# Mutating a nanobody against beta-phosphoglucomutase

The target was a bacterial beta-phosphoglucomutase: MFKAVIFDLDGVITDTAAFHFVAWKKLGEKLGIELTESFNEELKGVDRIESLRRILALRNQELDFSNEEKAVLATEKNDYYVTLIQQITPNDLLPGISDLLKDLKKNHIKVGLASASKNAPMILNQLGLTNAFDTIVDPATLSKGKPDPEIFVKACEQLLITPSEAIGIEDAYSGVQAINDANMLSVGVGDAETLSAADYVFSTTANLTFEELMHIWELKNYASNKKNSFTR

The starting binder was a nanobody (VHH): EVQLVESGGGLVQAGGSLRLSCAASGSISNSLIMRWYRQAPGKQRELVASIVSDDSTRYVDSVKGRFTISRDNAENTLYLQMNSLKPEDTAVYYCWDLRKSPLPPAYWGQGTQVTVSS

Predicted complex (target, then binder):
């Protein structure tokens, strides 16, 4: 039996991608750079500074800004983003997530959050989930971002379990890679081709149930035949 | 809504000094990045110097060691101290101000002429 589930925030618990896009689009407007929805799709899972570098590259402006200037612009985007996410309510939970969290708690399964967002605690509070997670990884304590497994390994350390005893849930390619490299059972939510490296993929969170996680866990352990739980 | 007015330009001999000022009609404590640009006759406008809200500075290579950008938030004024001036520094110098949200795009000044005679 798995002992924990480690969730990503964006695209799993709630969808904040639209708020990120509005904030980046506003910054782009200030700089004379138009952002399209198709370009914004390329920014999913990309950290704030690299996202800014890619935005500046659209108009060959990468070298027009120093690292210090980029940091100030990234902070400006984040400050605006924070004002936007104050509009989040419990109605913004993705389908099925409330029931899944209740079932995990009922069955004594630990719940962790592995989000790159420093805003995760505020977002959880707006969703009515202030006390729903046994641990939340602080991204400021990490050396590397996804696809590096560090964030998922850290979540497991904080829960006093090994990654082989947990299920990781992600909606992004880089996140699935991070879970896999942590030697953790990976569940993707979204496009099955894009997330084909995951052990299992659901098309929507509506199908992401405790019963399905139990089934996936049993299939993975049956097929394994082995106790080997790490790559080091 | 914010007006920028440059002053301090003029005619100077090579090797001389000038100090440019850019007076803002609003508080520059809300500026993210302020810059001086210049445009020589028949050329494109180019970056000269930048100052960030934390007072970090940056200069184009051709002016490093000769020019100093600074600001005075109490006076809402951006400065450019220009030393060891060369004829190739001859240009119209423009002030530029990128402000915090929710403000509109960056503001430009009208420019001040600097002429360096050999």
């Amino acid at each position: 039996m798995f002992k924990a589930v480690i969730f990503d925030l964006d695209g799993v618990i709630t969808d904040t991608a639209a708020f990120h896009f509005v904030a980046w689009k506003k910054l782009g407007e200030k700089l004379g750079i138009e952002l399209t929805e198709s370009f914004n799709e390329e920014l999913k899972g990309v950290d704030r500074i690299e996202s800014l570098r890619r935005i500046l590259a659209l108009r060959n402006q990468e070298l027009d800004f120093s690292n210090e200037e980029k940091a100030v612009l990234a902070t400006e985007k984040n400050d605006y983003y924070v004002t936007l996410i104050q509009q989040i309510t419990p109605n913004d939970l993705l389908p099925g997530i409330s029931d899944l969290l209740k079932d995990l708690k009922k069955n004594h399964i630990k719940v962790g959050l592995a989000s790159a967002s420093k805003n995760a605690p505020m977002i959880l509070n707006q969703l009515g989930l202030t006390n729903a997670f046994d641990t939340i990884v602080d991204p400021a304590t990490l050396s590397k971002g996804k696809p590096d497994p560090e964030i998922f390994v850290k979540a497991c350390e904080q829960l006093l379990i090994t990654p082989s005893e947990a299920i990781g849930i992600e909606d992004a390619y880089s996140g699935v890679q991070a879970i896999n490299d942590a030697n953790m059972l990976s569940v993707g939510v979204g496009d099955a081709e894009t997330l084909s490296a995951a052990d299992y993929v659901f098309s929507t969170t509506a199908n992401l149930t405790f019963e399905e996680l139990m089934h996936i866990w049993e299939l993975k352990n049956y097929a394994s035949n082995k106790k080997n739980s790490f790559t080091r | 809504e914010v007006q920028l007015v440059e002053s301090g330009g003029g005619l100077v001999q090579a090797g001389g000094s000038l100090r440019l000022s850019c007076a803002a009609s609003g508080s520059i404590s809300n500026s993210l990045i302020m810059r001086w640009y210049r445009q020589a006759p028949g050329k494109q406008r180019e970056l000269v110097a930048s100052i960030v809200s934390d007072d970090s500075t940056r200069y184009v290579d051709s002016v490093k060691g000769r020019f100093t950008i600074s600001r005075d938030n109490a006076e809402n004024t951006l400065y450019l101290q220009m030393n060891s001036l060369k004829p190739e520094d001859t240009a119209v110098y423009y002030c530029w101000d990128l402000r915090k949200s929710p403000l509109p795009p960056a503001y430009w000044g009208q420019g001040t002429q600097v002429t360096v005679s050999s």

The site comprised two helical stretches of the target, one bearing A23, K26, L27, K30 and L31, the other E68, E69, V72, L73, E76, K77, D79 and Y80, together with loop residues D64, F65 and S66. Residues are numbered sequentially along each chain, not by an antibody scheme. Every structure and every statement about binding here came from computation, not measurement.

1. With R35F, binding was expected to decrease greatly relative to the starting design. R35, in the binder's CDR1, had formed a salt bridge with target E69 and a hydrogen bond to the backbone of target D64. Phenylalanine can supply neither, which probably explained the loss, although the candidate had no reliable pose to inspect.

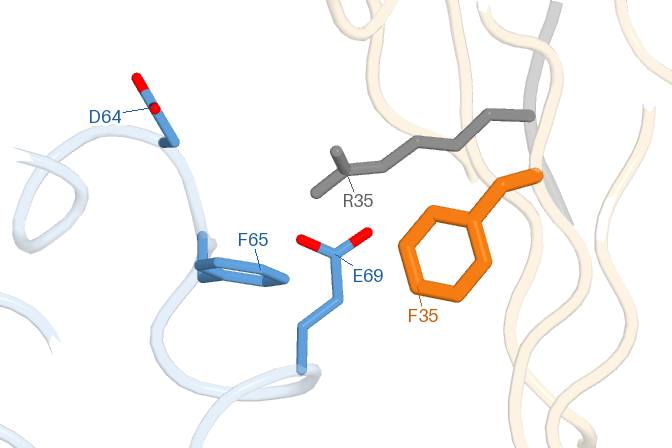
R35F is shown with the old side chain in gray, the new one in orange, and target D64, F65 and E69 in blue. Throughout, dashed lines are the polar contacts of just the one model drawn; some don't hold up in repeat predictions, and the text doesn't count them.

2. The I33T candidate was predicted to be far less able to bind than the starting design. I33, also in CDR1, had rested against target F65, E69 and L73. No dependable pose emerged, but the smaller, more polar threonine plausibly covered this largely hydrophobic patch poorly.

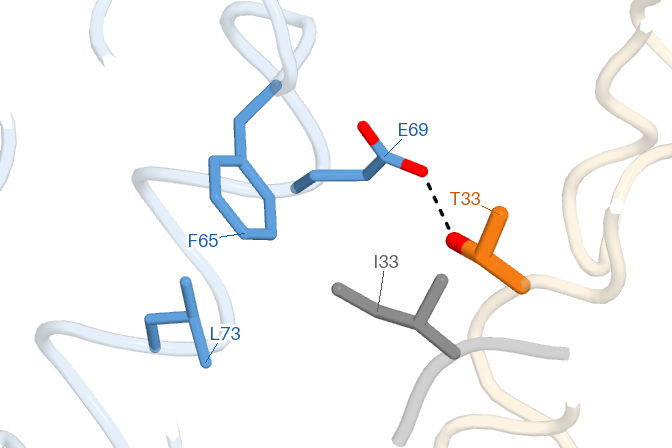
I33T is shown with target F65, E69 and L73.

3. Computationally, the binder carrying L32V, R35K and S101R bound very unfavorably compared with the starting design. In CDR1, L32 had touched target V72 and E76, and R35 had held target D64 and E69. In CDR3, the backbone of S101 had hydrogen-bonded to target E76. Lysine keeps arginine's charge but offers fewer hydrogen-bonding options. With three mutations and no trustworthy pose, however, none could be singled out.

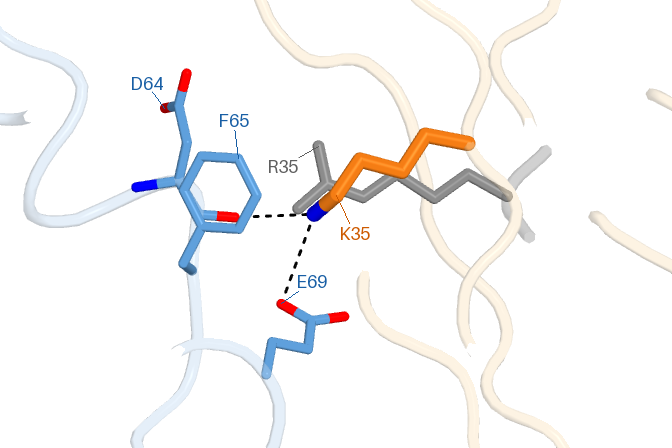
R35K is shown with target D64, F65 and E69.

4. Were the binder to take on R99Y, the predicted result would be essentially no change in binding. This CDR3 position hydrogen-bonded to target K30 through its backbone with either residue, suggesting that the side chain mattered little. Binder L103 gained a backbone bond to the same lysine without evident benefit, and the starting design was retained.

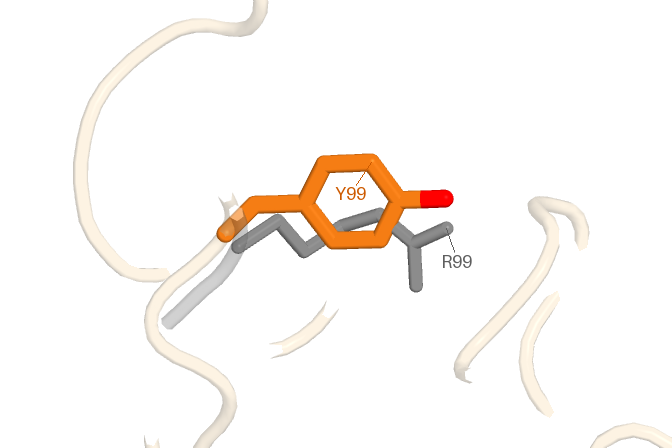
R99Y is shown with no target residue near enough to be drawn.

5. Modelled binding by the candidate with I33D, L98A and K100D trailed far behind that of the starting design. Binder I33 had lain against target F65, E69 and L73, while in CDR3, L98 had contacted target K30, and K100 had only grazed target K30 and E76. The mutations removed hydrophobic bulk and put negative charges near target glutamates. Either could have hurt, and no pose was firm enough to tell.

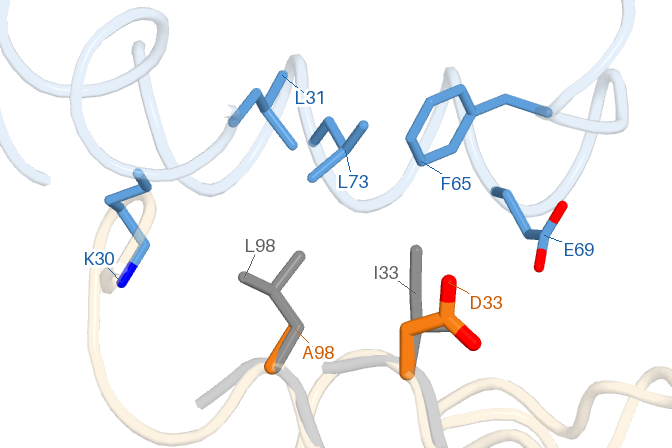
I33D and L98A are laid onto the earlier design's pose, with target K30, L31, F65, E69 and L73.

6. With S101G, binding was expected to increase relative to the starting design. The serine's backbone had hydrogen-bonded to target E76, whereas the glycine's reached both E76 and K30, linking the two target helices. Glycine's conformational freedom may have let CDR3 settle between them. Contact with target V72 also passed from binder L32 to I33. This candidate became the best design so far.

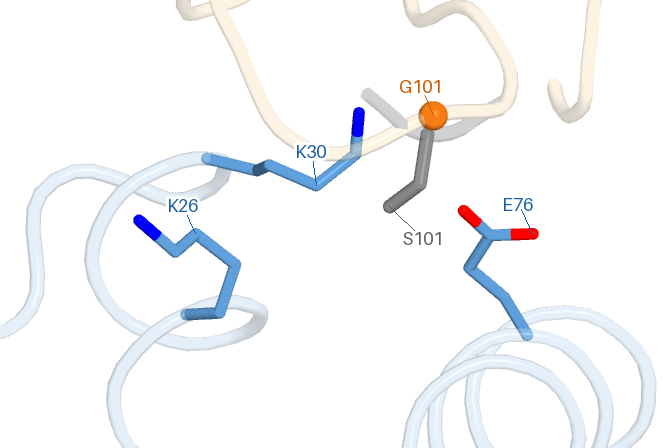
S101G is shown with target K26, K30 and E76.

7. The L103F candidate was predicted to be about as able to bind as the best design so far. This CDR3 leucine had made no consistent contact. The phenylalanine reached target K26, and binder P104 gained a backbone hydrogen bond to target K30, but these additions brought no clear advantage. The mutation was not kept.

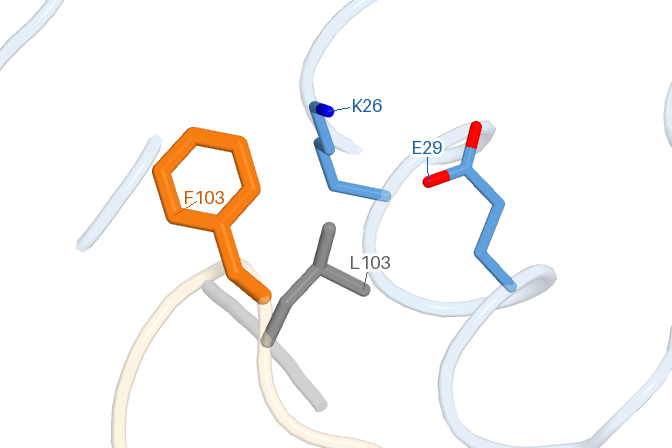
L103F is shown with target K26 and E29.

8. Computationally, the binder carrying P104E bound favorably compared with the best design so far. The CDR3 proline had only brushed target K30, while the glutamate hydrogen-bonded to it through the backbone. Binder L98 gained target L31, and target V72 passed back from binder I33 to L32. A similar backbone bond had not helped the previous candidate, so a more flexible loop or negative charge near the lysine may have contributed, though no salt bridge appeared there. P104E was carried forward.

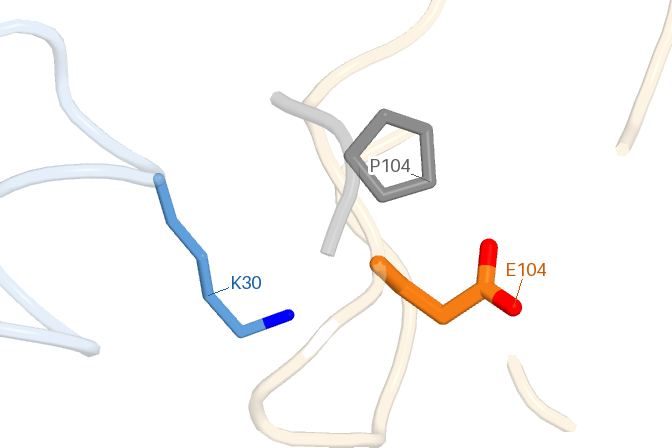
P104E is shown with target K30.

9. Were the binder to take on V52I, predicted binding would be much the same as for the best design so far. In CDR2, V52 lay against target E69 and V72. Isoleucine, similarly branched and hydrophobic, kept both contacts and added target E68. The extra carbon appeared to be tolerated without being useful, and valine stayed.

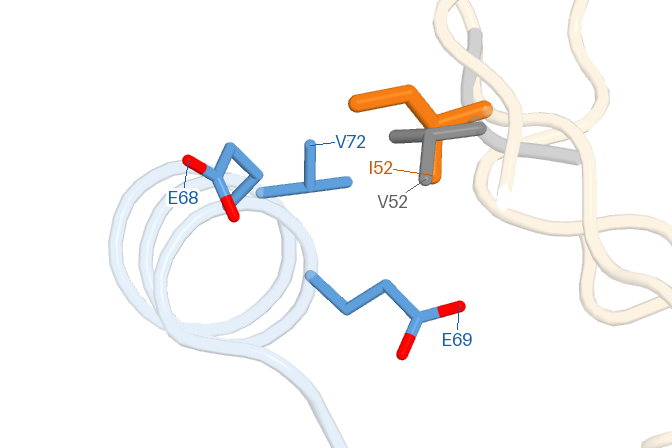
V52I is shown with target E68, E69 and V72.

10. Modelled binding by the candidate with R58N, L98F and P102L surpassed that of the best design so far. In CDR2, R58 had hydrogen-bonded to the backbone of target D64 and paired with target E69; asparagine gave up both and touched target S66. In CDR3, F98 added target L27 and L73 to the K30 and L31 that leucine had reached, and L102 added target L27 and E76 to the proline's K26 and Y80. Elsewhere, binder I33 exchanged target F65 for V72, which binder V52 released, while binder L47 met target D64 and binder W96 met target L31. Broader hydrophobic packing across the helices plausibly outweighed the lost polar bonds, but this candidate alone could not apportion credit. All three mutations were carried forward.

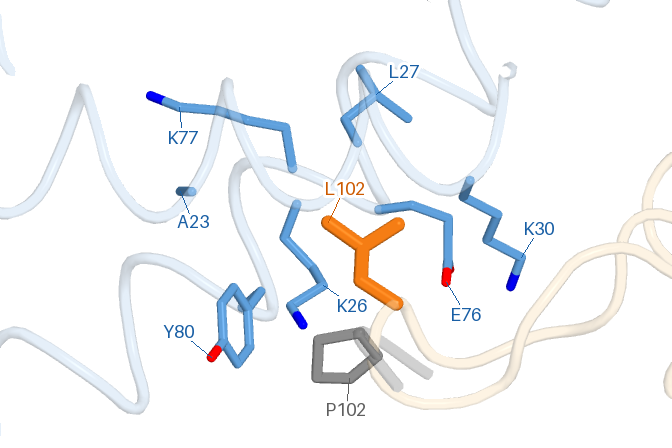
P102L is shown with target A23, K26, L27, K30, E76, K77 and Y80.

11. With L32G, E104G and P105V, binding was expected to fall far below that of the best design so far. Binder L32 had covered target V72 and E76, the backbone of binder E104 had bonded to target K30, and binder P105 had scarcely reached that lysine. Lost packing or overly loose loops could have been responsible, but no credible pose was obtained and the effects were inseparable.

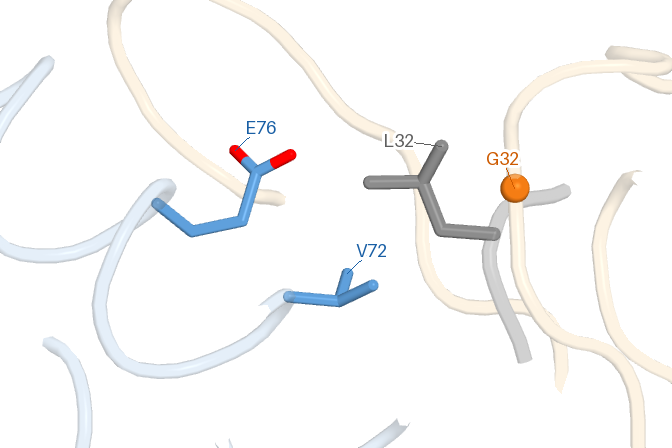
L32G is shown with target V72 and E76.

12. The R35Y candidate was predicted to be less able to bind than the best design so far. Tyrosine preserved the arginine's contact with target F65 but lost the salt bridge to target E69 and the hydrogen bond to the target D64 backbone. As with phenylalanine earlier, an aromatic ring seemed a poor substitute for a charged hydrogen-bond donor.

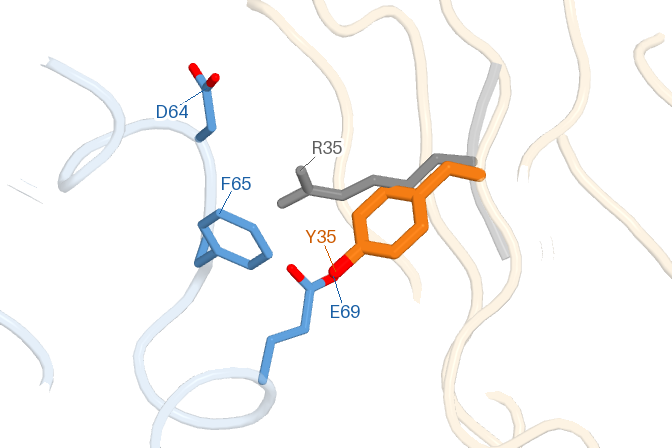
R35Y is shown with target D64, F65 and E69.

13. Computationally, the binder carrying S56H bound comparably to the best design so far. The CDR2 serine had made only glancing contact with target E68, and histidine lay more fully against it. Covering this glutamate apparently offered little, and serine was retained.

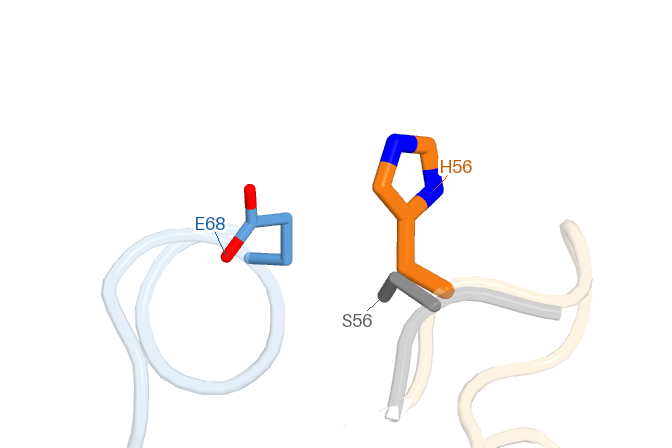
S56H is shown with target E68.

14. Were the binder to take on F98L, the predicted result would be weaker binding than for the best design so far. Restored leucine kept target K30 and L31 but lost target L27 and L73. Binder L32 also lost target V72, W96 lost target L31, and K100 lost a salt bridge to target E76. In exchange, binder I33 regained target F65, V52 regained target V72, and L102 made a backbone bond to target E76. This reversal isolated position 98 and suggested that the larger ring helped by spanning both helices. F98 stayed.

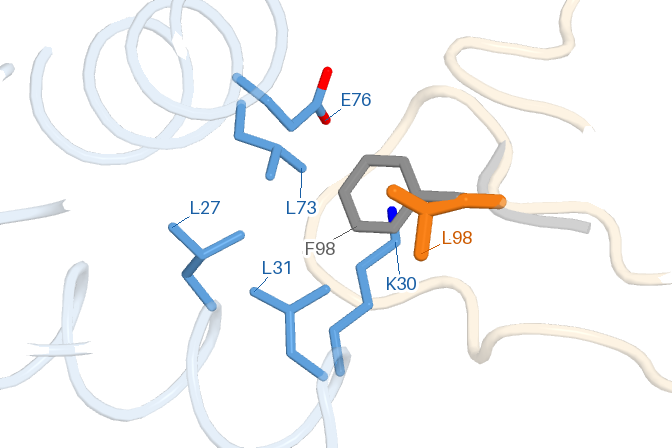
F98L is shown with target L27, K30, L31, L73 and E76.

15. Modelled binding by V52I, now tried on the updated binder, resembled that of the best design so far. Valine and isoleucine each contacted only target E69. The extra carbon again seemed to add nothing, and it was not adopted.

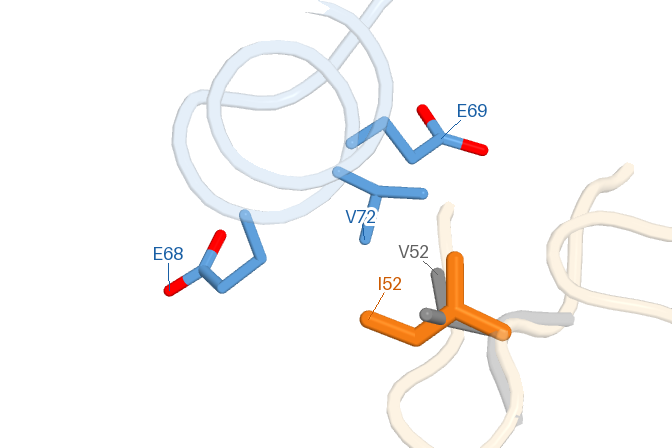
V52I is shown with target E68, E69 and V72.

16. With V52K, binding was expected to decrease sharply relative to the best design so far. Like valine, the lysine lay against target E69, forming no salt bridge despite the opposite charges. Meanwhile binder S50 lost its hydrogen bond to target E69, binder L32 lost target E76, and binder I33 lost target V72. The long, charged side chain probably disturbed its neighbors in a space that accepted compact hydrophobic residues. Valine was kept.

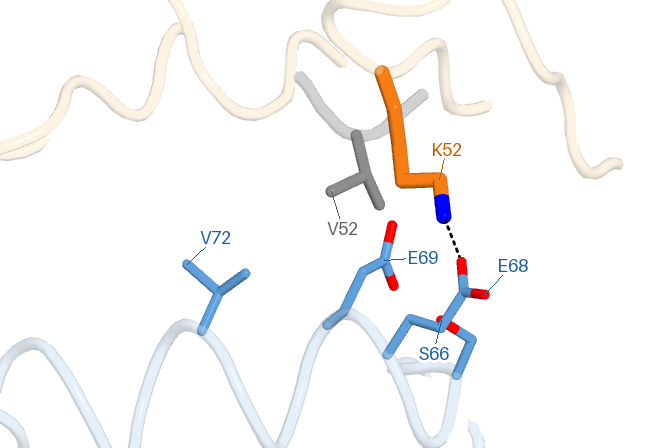
V52K is shown with target S66, E68, E69 and V72.

The best design overall was candidate 10, which carried R58N, L98F, S101G, P102L and P104E: EVQLVESGGGLVQAGGSLRLSCAASGSISNSLIMRWYRQAPGKQRELVASIVSDDSTNYVDSVKGRFTISRDNAENTLYLQMNSLKPEDTAVYYCWDFRKGLLEPAYWGQGTQVTVSS

It was predicted to bind far better than the starting design, although its modelled interface was only moderately certain.

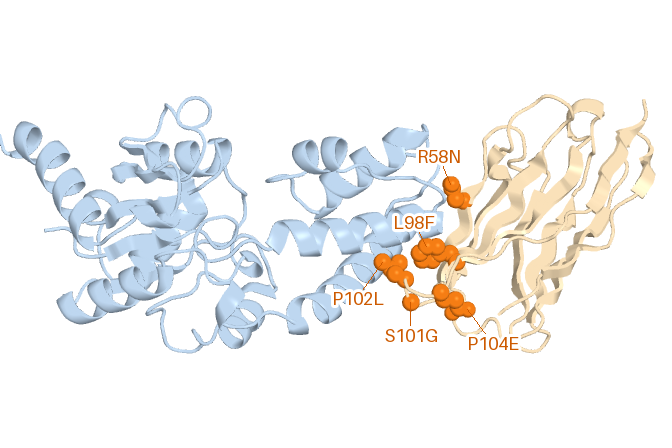
The final complex is shown with the target in pale blue, the binder in pale orange, and side chains that differ from the start as orange spheres.

The predictions favored a binder that anchored target E69 and packed across both helices. At the anchor, they favored arginine at binder 35, which also bonded to the target D64 backbone, with binder S50 giving E69 a further hydrogen bond. Around it they favored hydrophobic residues: isoleucine at 33, valine or isoleucine at 52, and probably leucine at 32, which was never changed alone.

In CDR3, they favored phenylalanine at 98 against target L27, L31 and L73, glycine at 101 with backbone bonds to target K30 and E76, and glutamate at 104. Binder L102 against target Y80, and K100 paired with target E76 and D79, belonged to the final interface, but neither they nor N58 were tested separately. The single substitutions at binder 56, 99 and 103 made little difference. The changes to avoid, according to the predictions, were aromatic rings at 35, a small polar residue at 33, lysine at 52 and a smaller side chain at 98.